# Shaping a minibinder against an alpha-galactosidase

The target was an alpha-galactosidase from Bacteroidota: MGPYGIGMLELCSFGRIQGGGAEATLEPLSEHLYEYKTHMIQNYGAGVQACYRGPRLYDTPQTKEMVTEVIQWYKKYRNILNSDIIHLRRPDARDWDGLMHVNPNLKEKGFAMFYNPTDTVMVRTIQLPLYYSGLTQTARVREQEGKPVTYRLDRNYTIELKVTIPANGYTWYVIEQ

The starting binder was: DNLEIREKEKDGYVEFIIIKKDDDGNELYVYRLRIGYDASLEEILDLMQEVMDEAEKEKSPFSSYDLSRVFNYVIDKMF

This is the structural model for those sequences.
């Protein structure tokens, strides 16, 4: 299991043995909508294929709408999401984990994913290393679709980022020149 | 890996050829899927759901994992 093990665990549904097997553990999907969404985001956010669980991709129009939104998000960021990864913190189920895609040849120089496996909202001050982004002096950084904020890189090509991650959830940041 | 996906570009659509193999490389099952270049994401989702239903009905050797990989391949090609 490498840094993307979360994405492979969910494919064959969660049996009692290891989360494998033929049946999805998230059925009915509409009753576990946030979990289903979060699993898809974790896969796409790690640059791996989304794992659709069990016998169906959606069960209701609401679930179909959510699946559509996630795939549209992937399309919007596909080029940076399929770019090289640096790990920010490996998963240990006790604290946040995250990774950053980097590509100095794209408009999106970096794309950082942050995950919170706990039941409580998490606020962390994170040193975000931008040396593989190709940026040297400043970075324009936005959370999700929010307003960009300009940061100065320190002598180690790093910025300090205060990140709030919803309980059992995620957020992402886009890094540009 | 026991799943192979091939594609053939046609006039107005892509034909996907999905092949399930045993551990010795013998082809156990071959499924063909045609998707027009003008298909919307919604149409592709509906089609893939029908593929999953048909695979279960026919007791095909495709696992849920195999079909998830097919869907992702199709999305990356068509959308």
């Amino acid at each position: 299991m490498g840094p993307y093990g979360i994405g492979m665990l969910e494919l064959c549904s969660f049996g009692r043995i290891q989360g494998g097997g033929a049946e999805a553990t998230l059925e009915p999907l509409s009753e576990h909508l946030y979990e289903y969404k979060t699993h898809m985001i974790q896969n796409y956010g790690a640059g791996v294929q989304a794992c659709y669980r069990g016998p169906r991709l959606y069960d209701t129009p609401q679930t179909k709408e959510m699946v559509t939104e996630v795939i549209q998000w992937y399309k919007k960021y596909r080029n940076i999401l399929n770019s090289d990864i640096i790990h920010l913190r490996r998963p240990d189920a006790r604290d946040w984990d995250g990774l950053m895609h980097v590509n100095p040849n794209l408009k999106e120089k970096g794309f950082a994913m942050f995950y919170n496996p706990t039941d409580t909202v998490m606020v962390r001050t994170i040193q975000l290393p931008l040396y593989y982004s190709g940026l040297t002096q400043t970075a324009r950084v936005r959370e999700q679709e929010g307003k960009p904020v300009t940061y100065r890189l320190d002598r180690n090509y790093t910025i300090e980022l205060k990140v709030t991650i919803p309980a059992n959830g995620y957020t992402w940041y886009v890094i540009e020149q | 890996d026991n799943l192979e996906i091939r594609e053939k570009e046609k006039d107005g659509y892509v034909e996907f050829i999905i092949i399930k193999k045993d551990d010795d490389g013998n082809e156990l099952y071959v499924y063909r899927l045609r998707i027009g270049y003008d298909a919307s994401l919604e149409e592709i989702l509906d089609l893939m759901q029908e593929v999953m239903d048909e695979a279960e009905k026919e007791k095909s050797p495709f696992s849920s994992y195999d079909l998830s990989r097919v869907f992702n391949y199709v999305i990356d090609k068509m959308f």

Nothing was measured at the bench, so every structure and outcome here is a computed prediction.

## Helix 1 and the surface around target K64

The first mutant combined E42A and L45Y. Binder E42 had formed a salt bridge with target K64, and L45 had rested against target K64 and V67. The calculation strongly disfavored the pair. No reliable placement emerged, perhaps because a charge pair was lost and tyrosine was too bulky. The starting binder remained the working design.

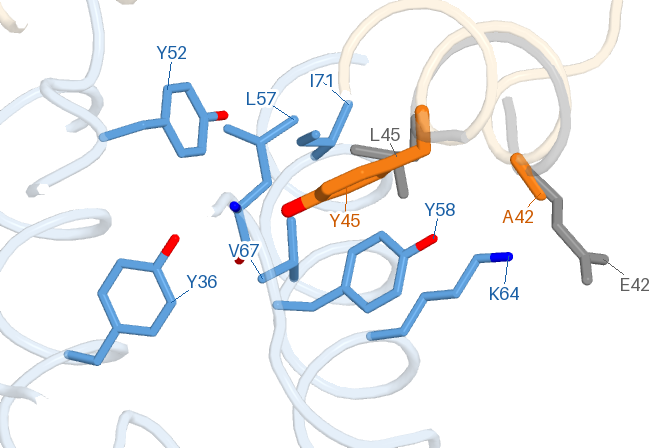
L45Y and E42A overlaid on the earlier pose near target K64 and V67, with old side chains gray, new ones orange and target residues blue. Throughout, dashed lines are the polar contacts of just the one model drawn; the text follows the consensus of the predictions, so the two can differ.

Next came E42G, M52I, I75Y and F79Y. Besides the E42 salt bridge, these involved M52 against target P55 and L57, I75 grazing target I71, and F79 against target I71, Q72 and K75. By the model, this mutant was less likely to bind. Its position was uncertain, so contacts offered no explanation.

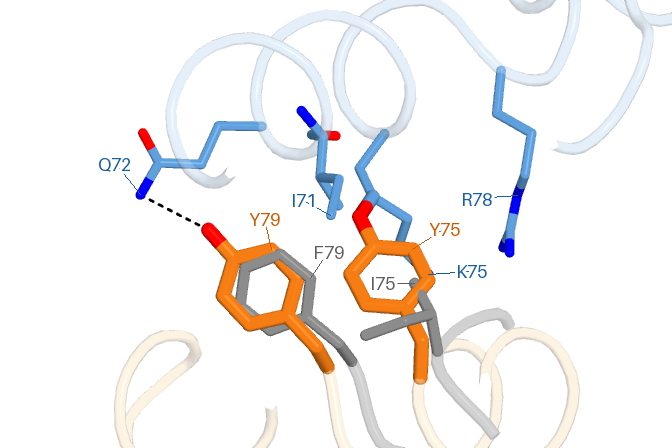
F79Y and I75Y beside target I71, Q72, K75 and R78.

E42S and L45K revisited the residues facing target K64 and V67. They were computed to be highly unfavorable. No dependable complex formed, plausibly in part because lysine brought charge into a nonpolar contact beside another lysine.

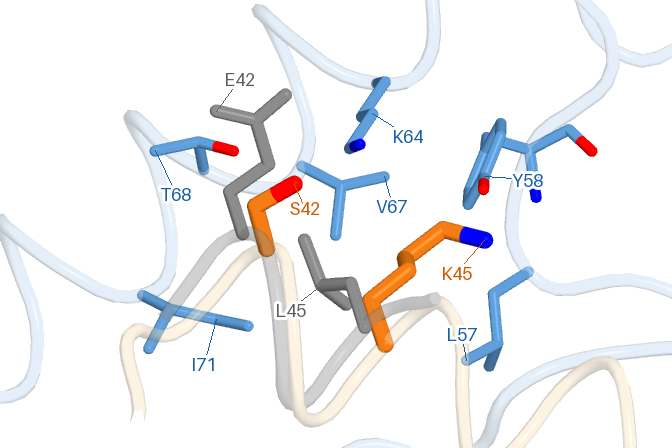
L45K and E42S overlaid on the earlier pose near target K64, V67 and T68.

E42M again replaced the partner of target K64, while F71R replaced a ring lying against target Y52, L57 and I71. Predicted binding became far less likely. The binder found no clear position, and burying arginine in that hydrophobic patch was probably costly.

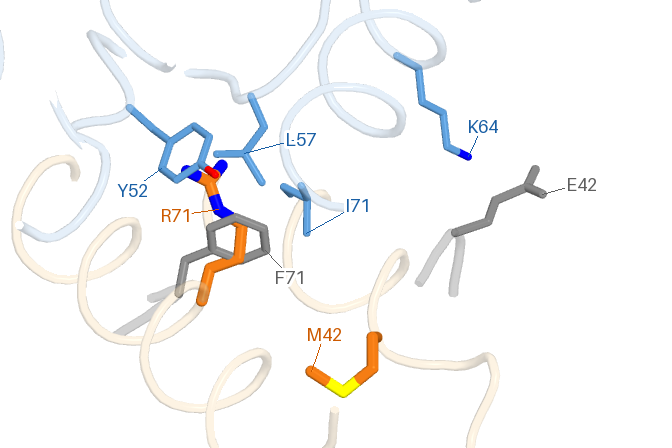
F71R and E42M overlaid on the earlier pose with target Y52, L57, K64 and I71.

Another mutant joined L45Y and F71Y, at those same nonpolar contacts, with D46Y. Binder D46 had hydrogen-bonded to target Y58 and paired with target K64. The combination was heavily disfavored by the calculation. It could not be placed with confidence, possibly reflecting crowding and the missing carboxylate.

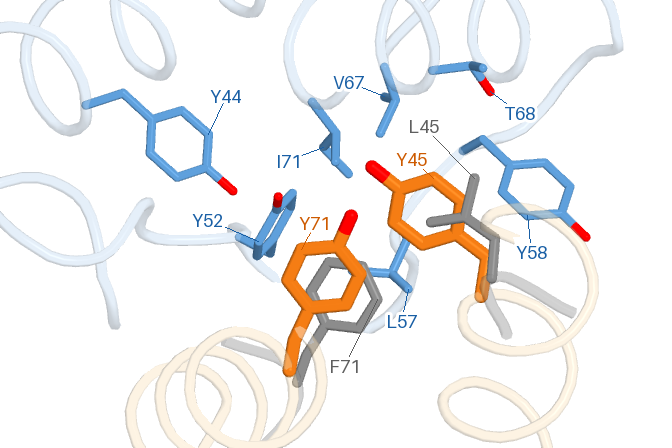
L45Y and F71Y overlaid on the earlier pose among target Y52, L57, V67 and I71.

## The target's Y52–Y58 loop and neighboring helix

S64D and F79A altered a serine that skimmed target L11, A22, Y52 and G54, and the ring against target I71, Q72 and K75. The calculation favored this mutant, which became the working design. D64 lightly touched target Y52, R53 and G54, and A79 grazed target K75 and R78. The binder shifted, bringing I75 against target Y74 and adding backbone hydrogen bonds from I75 to target K75 and from D76 to target R78. Removing the ring may have let helix 2 settle differently, though neither mutation was tested alone.

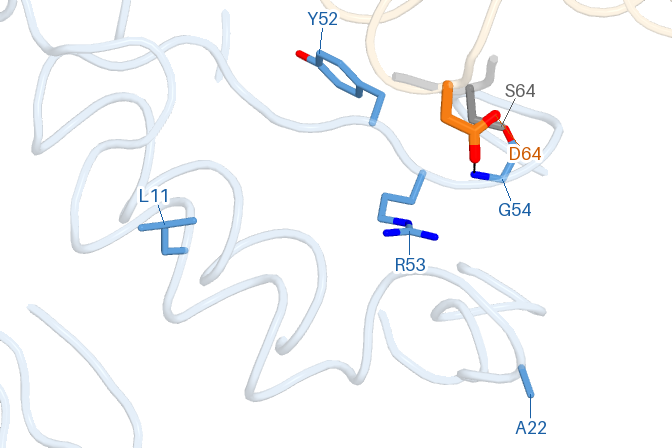
S64D near target Y52, R53 and G54.

L41I and D53L followed. L41 had contacted target T68 and I71, while D53 had scarcely reached target P55. By the model, the mutant was much more likely to bind, and both mutations were kept. I41 additionally reached target Q72, and L53 and E56 lay against target P55. Binder Q49 traded a backbone hydrogen bond at target P55 for one at Y58. Leucine probably suited the nonpolar proline ring better than aspartate had.

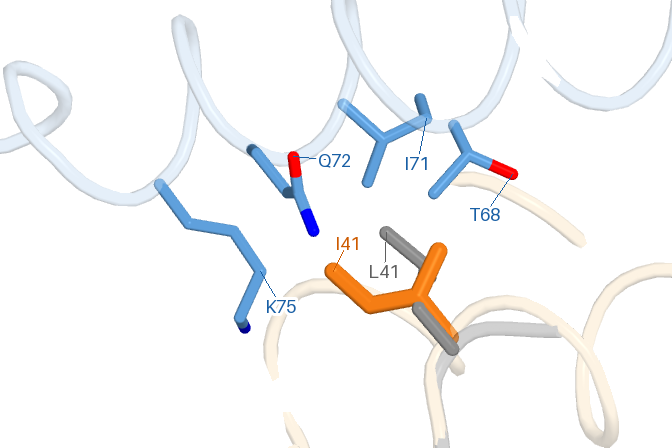
L41I beside target T68, I71, Q72 and K75.

L45S, M48Y, I75M and D76W spanned both helices. L45 had touched target K64, V67 and T68, M48 had grazed target L57, and I75 had met target I71, Y74 and K75. D76 had hydrogen-bonded to target Y74 and formed a salt bridge with target R78. The set was computed to be very unfavorable. It gave no trustworthy arrangement, consistent with losing both nonpolar packing and polar anchors.

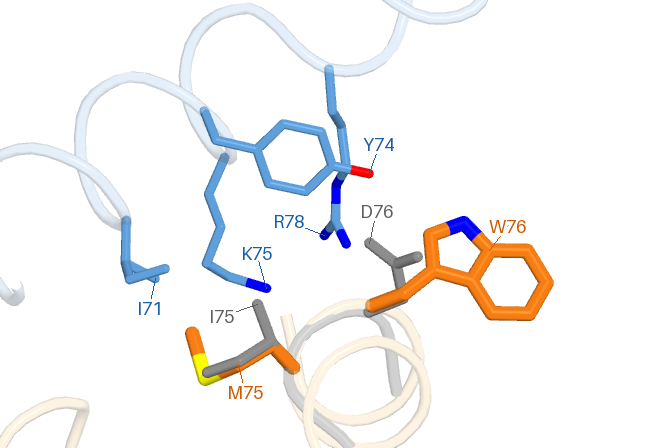
D76W and I75M overlaid on the earlier pose near target I71, Y74, K75 and R78.

E42W and S68Y replaced a glutamate lying against target K64 and T68 and a serine hydrogen-bonded to the backbone of target Y52. The calculation strongly disfavored them. W42 met target K64 and E65, and Y68 met target A50, C51 and L57. However, the serine's bond vanished, binder F71 left target Y52, and binder D64 left target R53. The large rings apparently displaced better contacts.

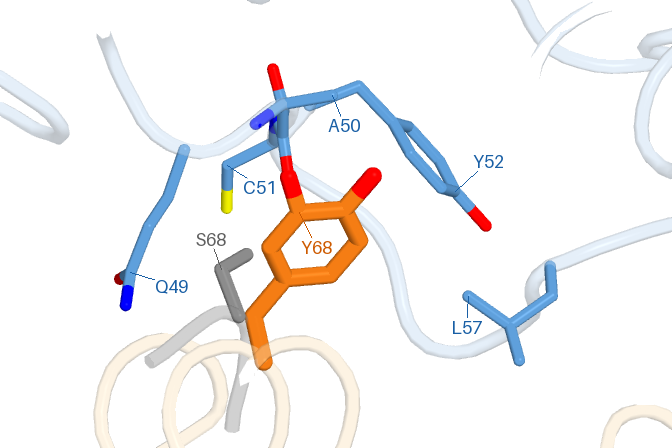
S68Y among target A50, C51, Y52 and L57.

The next mutations were Q49S and M52F. Binder Q49 had lain along target R56 and Y58 and bonded to the backbone of target L57 and Y58, while M52 had covered target P55 through L57. The mutant was less likely to bind, by the model. F52 touched target Y52, P55 and L57, but S49 retained only packing against target Y58. Serine was probably too short to reach the backbone.

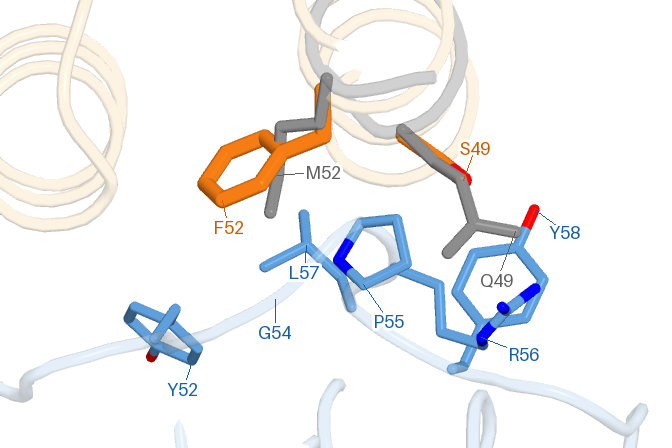
M52F and Q49S against target Y52, P55, R56, L57 and Y58.

E42L and Q49V put nonpolar groups at the target K64 and T68 contact and at those same backbone bonds. The computed effect was sharply unfavorable. No convincing placement remained, perhaps partly because valine's side chain cannot form hydrogen bonds.

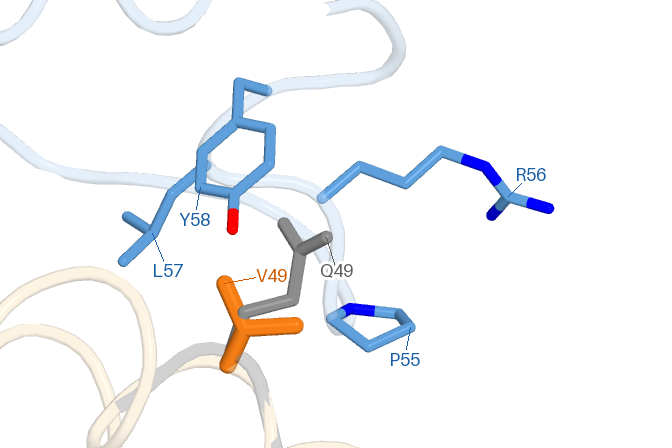
Q49V beside target P55, R56, L57 and Y58.

## Target Y44, Y74 and the edge at P55

I41L, L45I and N72Q came together. I41 had touched target T68, I71 and Q72, and L45 target K64, V67 and T68. N72 had contacted target Q49 and hydrogen-bonded to target Y44 and the A50 backbone. Favored by the calculation, this mutant became the working design. L41 kept the same partners, while I45 exchanged target V67 for L57 and Y58. Binder Q72 gave up the A50 bond but bridged target Y44 and Y74. Glutamine's longer reach and isoleucine's branching may both have helped.

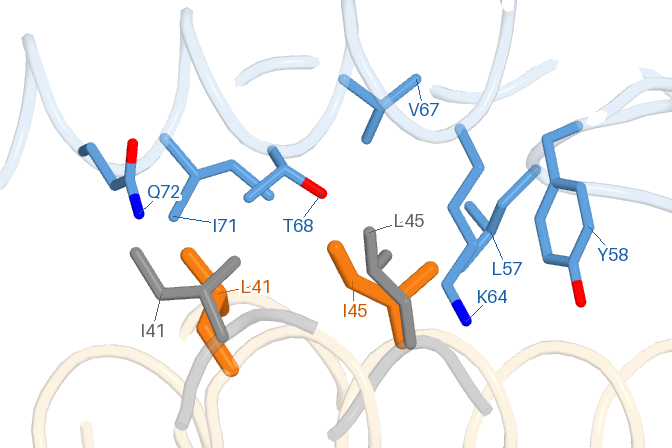
L45I and I41L with target L57, Y58, K64, T68 and I71.

D11E changed a loop residue with no lasting target contact, and E56D shortened a side chain resting on target P55. The predicted likelihood of binding was about the same, and neither was adopted. E11 stayed clear, D56 still met target P55, and binder L53 gained target R56. Either acid seemed to serve.

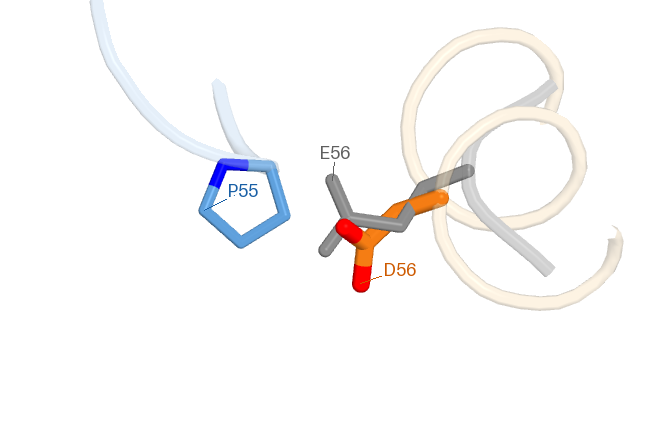
E56D beside target P55.

L41I, L53F, E56Y and D76S were then combined. L41 had faced target T68, I71 and Q72, L53 and E56 had shared target P55, and D76 had held target Y74 and R78. By the model, binding was far less likely. I41 added target K75 and Y56 stayed on target P55, which F53 only grazed. S76 kept just a backbone bond to target R78. Losing the aspartate's salt bridge and tyrosine bond plausibly contributed.

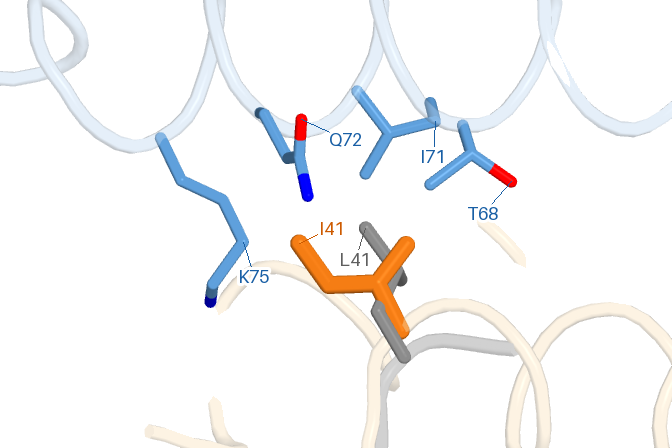
L41I near target T68, I71, Q72 and K75.

I45Y and Q72M replaced the isoleucine against target L57, Y58, K64 and T68 and the glutamine bridging target Y44 and Y74. The pair was computed to be highly unfavorable. The complex was poorly defined; tyrosine may again have been too large, and methionine lacked the amide's bonding groups.

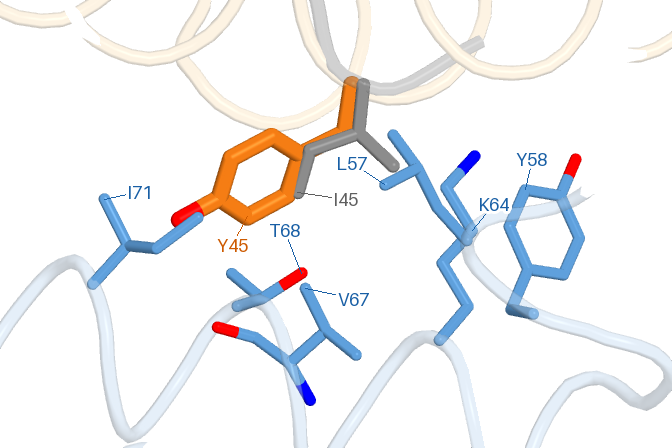
I45Y overlaid on the earlier pose among target L57, Y58, K64 and T68.

## Helix 2 and its surroundings

In a mutant carrying V30S, E56D, L67N and V70A, only E56 had steadily touched the target, at P55. The calculation favored the set, and all four entered the working design. D56 kept that contact and the other three made no lasting ones. Binder L53 gained target R56, while M52 left target P55, I75 left target Y74, and E42 lost a backbone bond to target K64. These contacts did not explain the gain. Since E56D had appeared neutral alongside D11E, the mutations outside the interface may have been responsible.

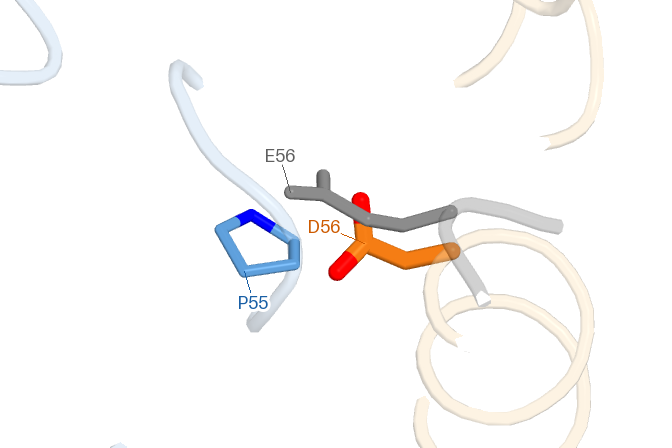
E56D next to target P55.

E42A, R69E, I75V and D76E followed. E42 had rested on target K64 and T68, R69 had skimmed target Q49, I75 had engaged target I71 and K75, and D76 had held target Y74 and R78. This mutant was much less likely to bind, by the model. A42, E69 and V75 made only glancing contacts. E76 kept the salt bridge and tyrosine bond but lost the backbone bond, and binder Q72 lost its bond to target Y74. Several small losses probably added up.

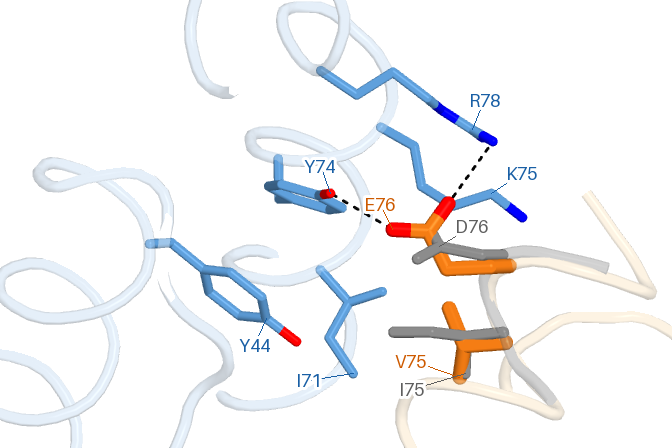
D76E and I75V with target I71, Y74, K75 and R78.

E42A, S68A, I75L and D76V changed three of those positions again, plus the serine bonded to the backbone of target Y52. They were strongly disfavored by the calculation. A68 touched target C51 and L75 target I71, but A42 and V76 hardly reached their partners. Binder F71 lost target Y52, and binder Q72 lost target Y44. Stripping polar anchors likely loosened helix 2.

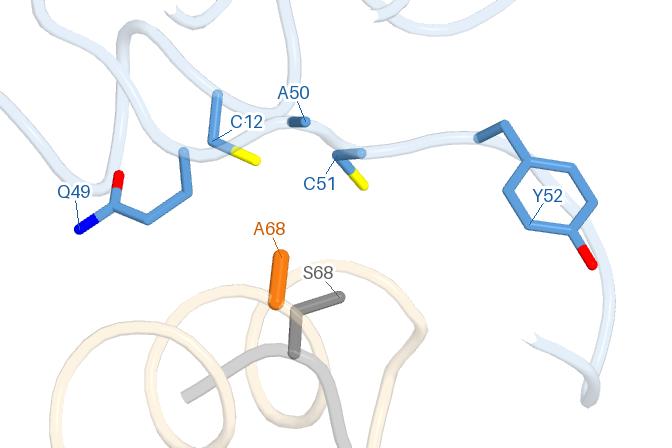
S68A near target A50, C51 and Y52.

## The whole interface

The best design carried V30S, L45I, D53L, E56D, S64D, L67N, V70A, N72Q and F79A. It was computed to be far more favorable than the start, with a confidently predicted interface.

Its sequence was: DNLEIREKEKDGYVEFIIIKKDDDGNELYSYRLRIGYDASLEEIIDLMQEVMLEADKEKSPFSDYDNSRAFQYVIDKMA

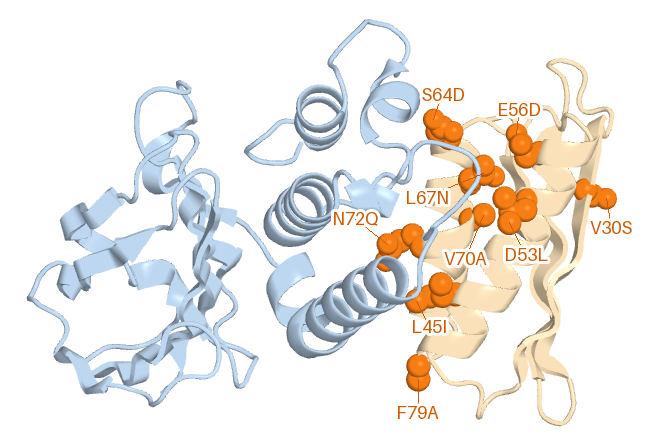
The final complex, with the target pale blue, the binder pale orange and side chains that differ from the start as orange spheres.

The predictions favored two helices combining nonpolar packing with well-placed polar groups, although mutations always came in sets, so individual preferences remain inferences. On helix 1, they favored leucine or isoleucine at 41 and 45, against target L57, T68 and I71, with M52 and L53 along the target's P55–L57 stretch. Acidic E42 and D46 suited the surface at target K64, and glutamine at 49 reached the target backbone.

On helix 2, they favored a small hydroxyl at 68 for the backbone of target Y52, phenylalanine at 71 on the hydrophobic patch, and glutamine at 72 between target Y44 and Y74. Isoleucine at 75 covered target I71, and aspartate at 76 engaged target Y74 and R78. Alanine sufficed at 79.

The predictions disfavored sets that placed aromatic, charged or small polar residues at 45, put arginine or tyrosine at 71, replaced E42 or I75, or removed the hydrogen-bonding groups at 46, 49, 68, 72 or 76.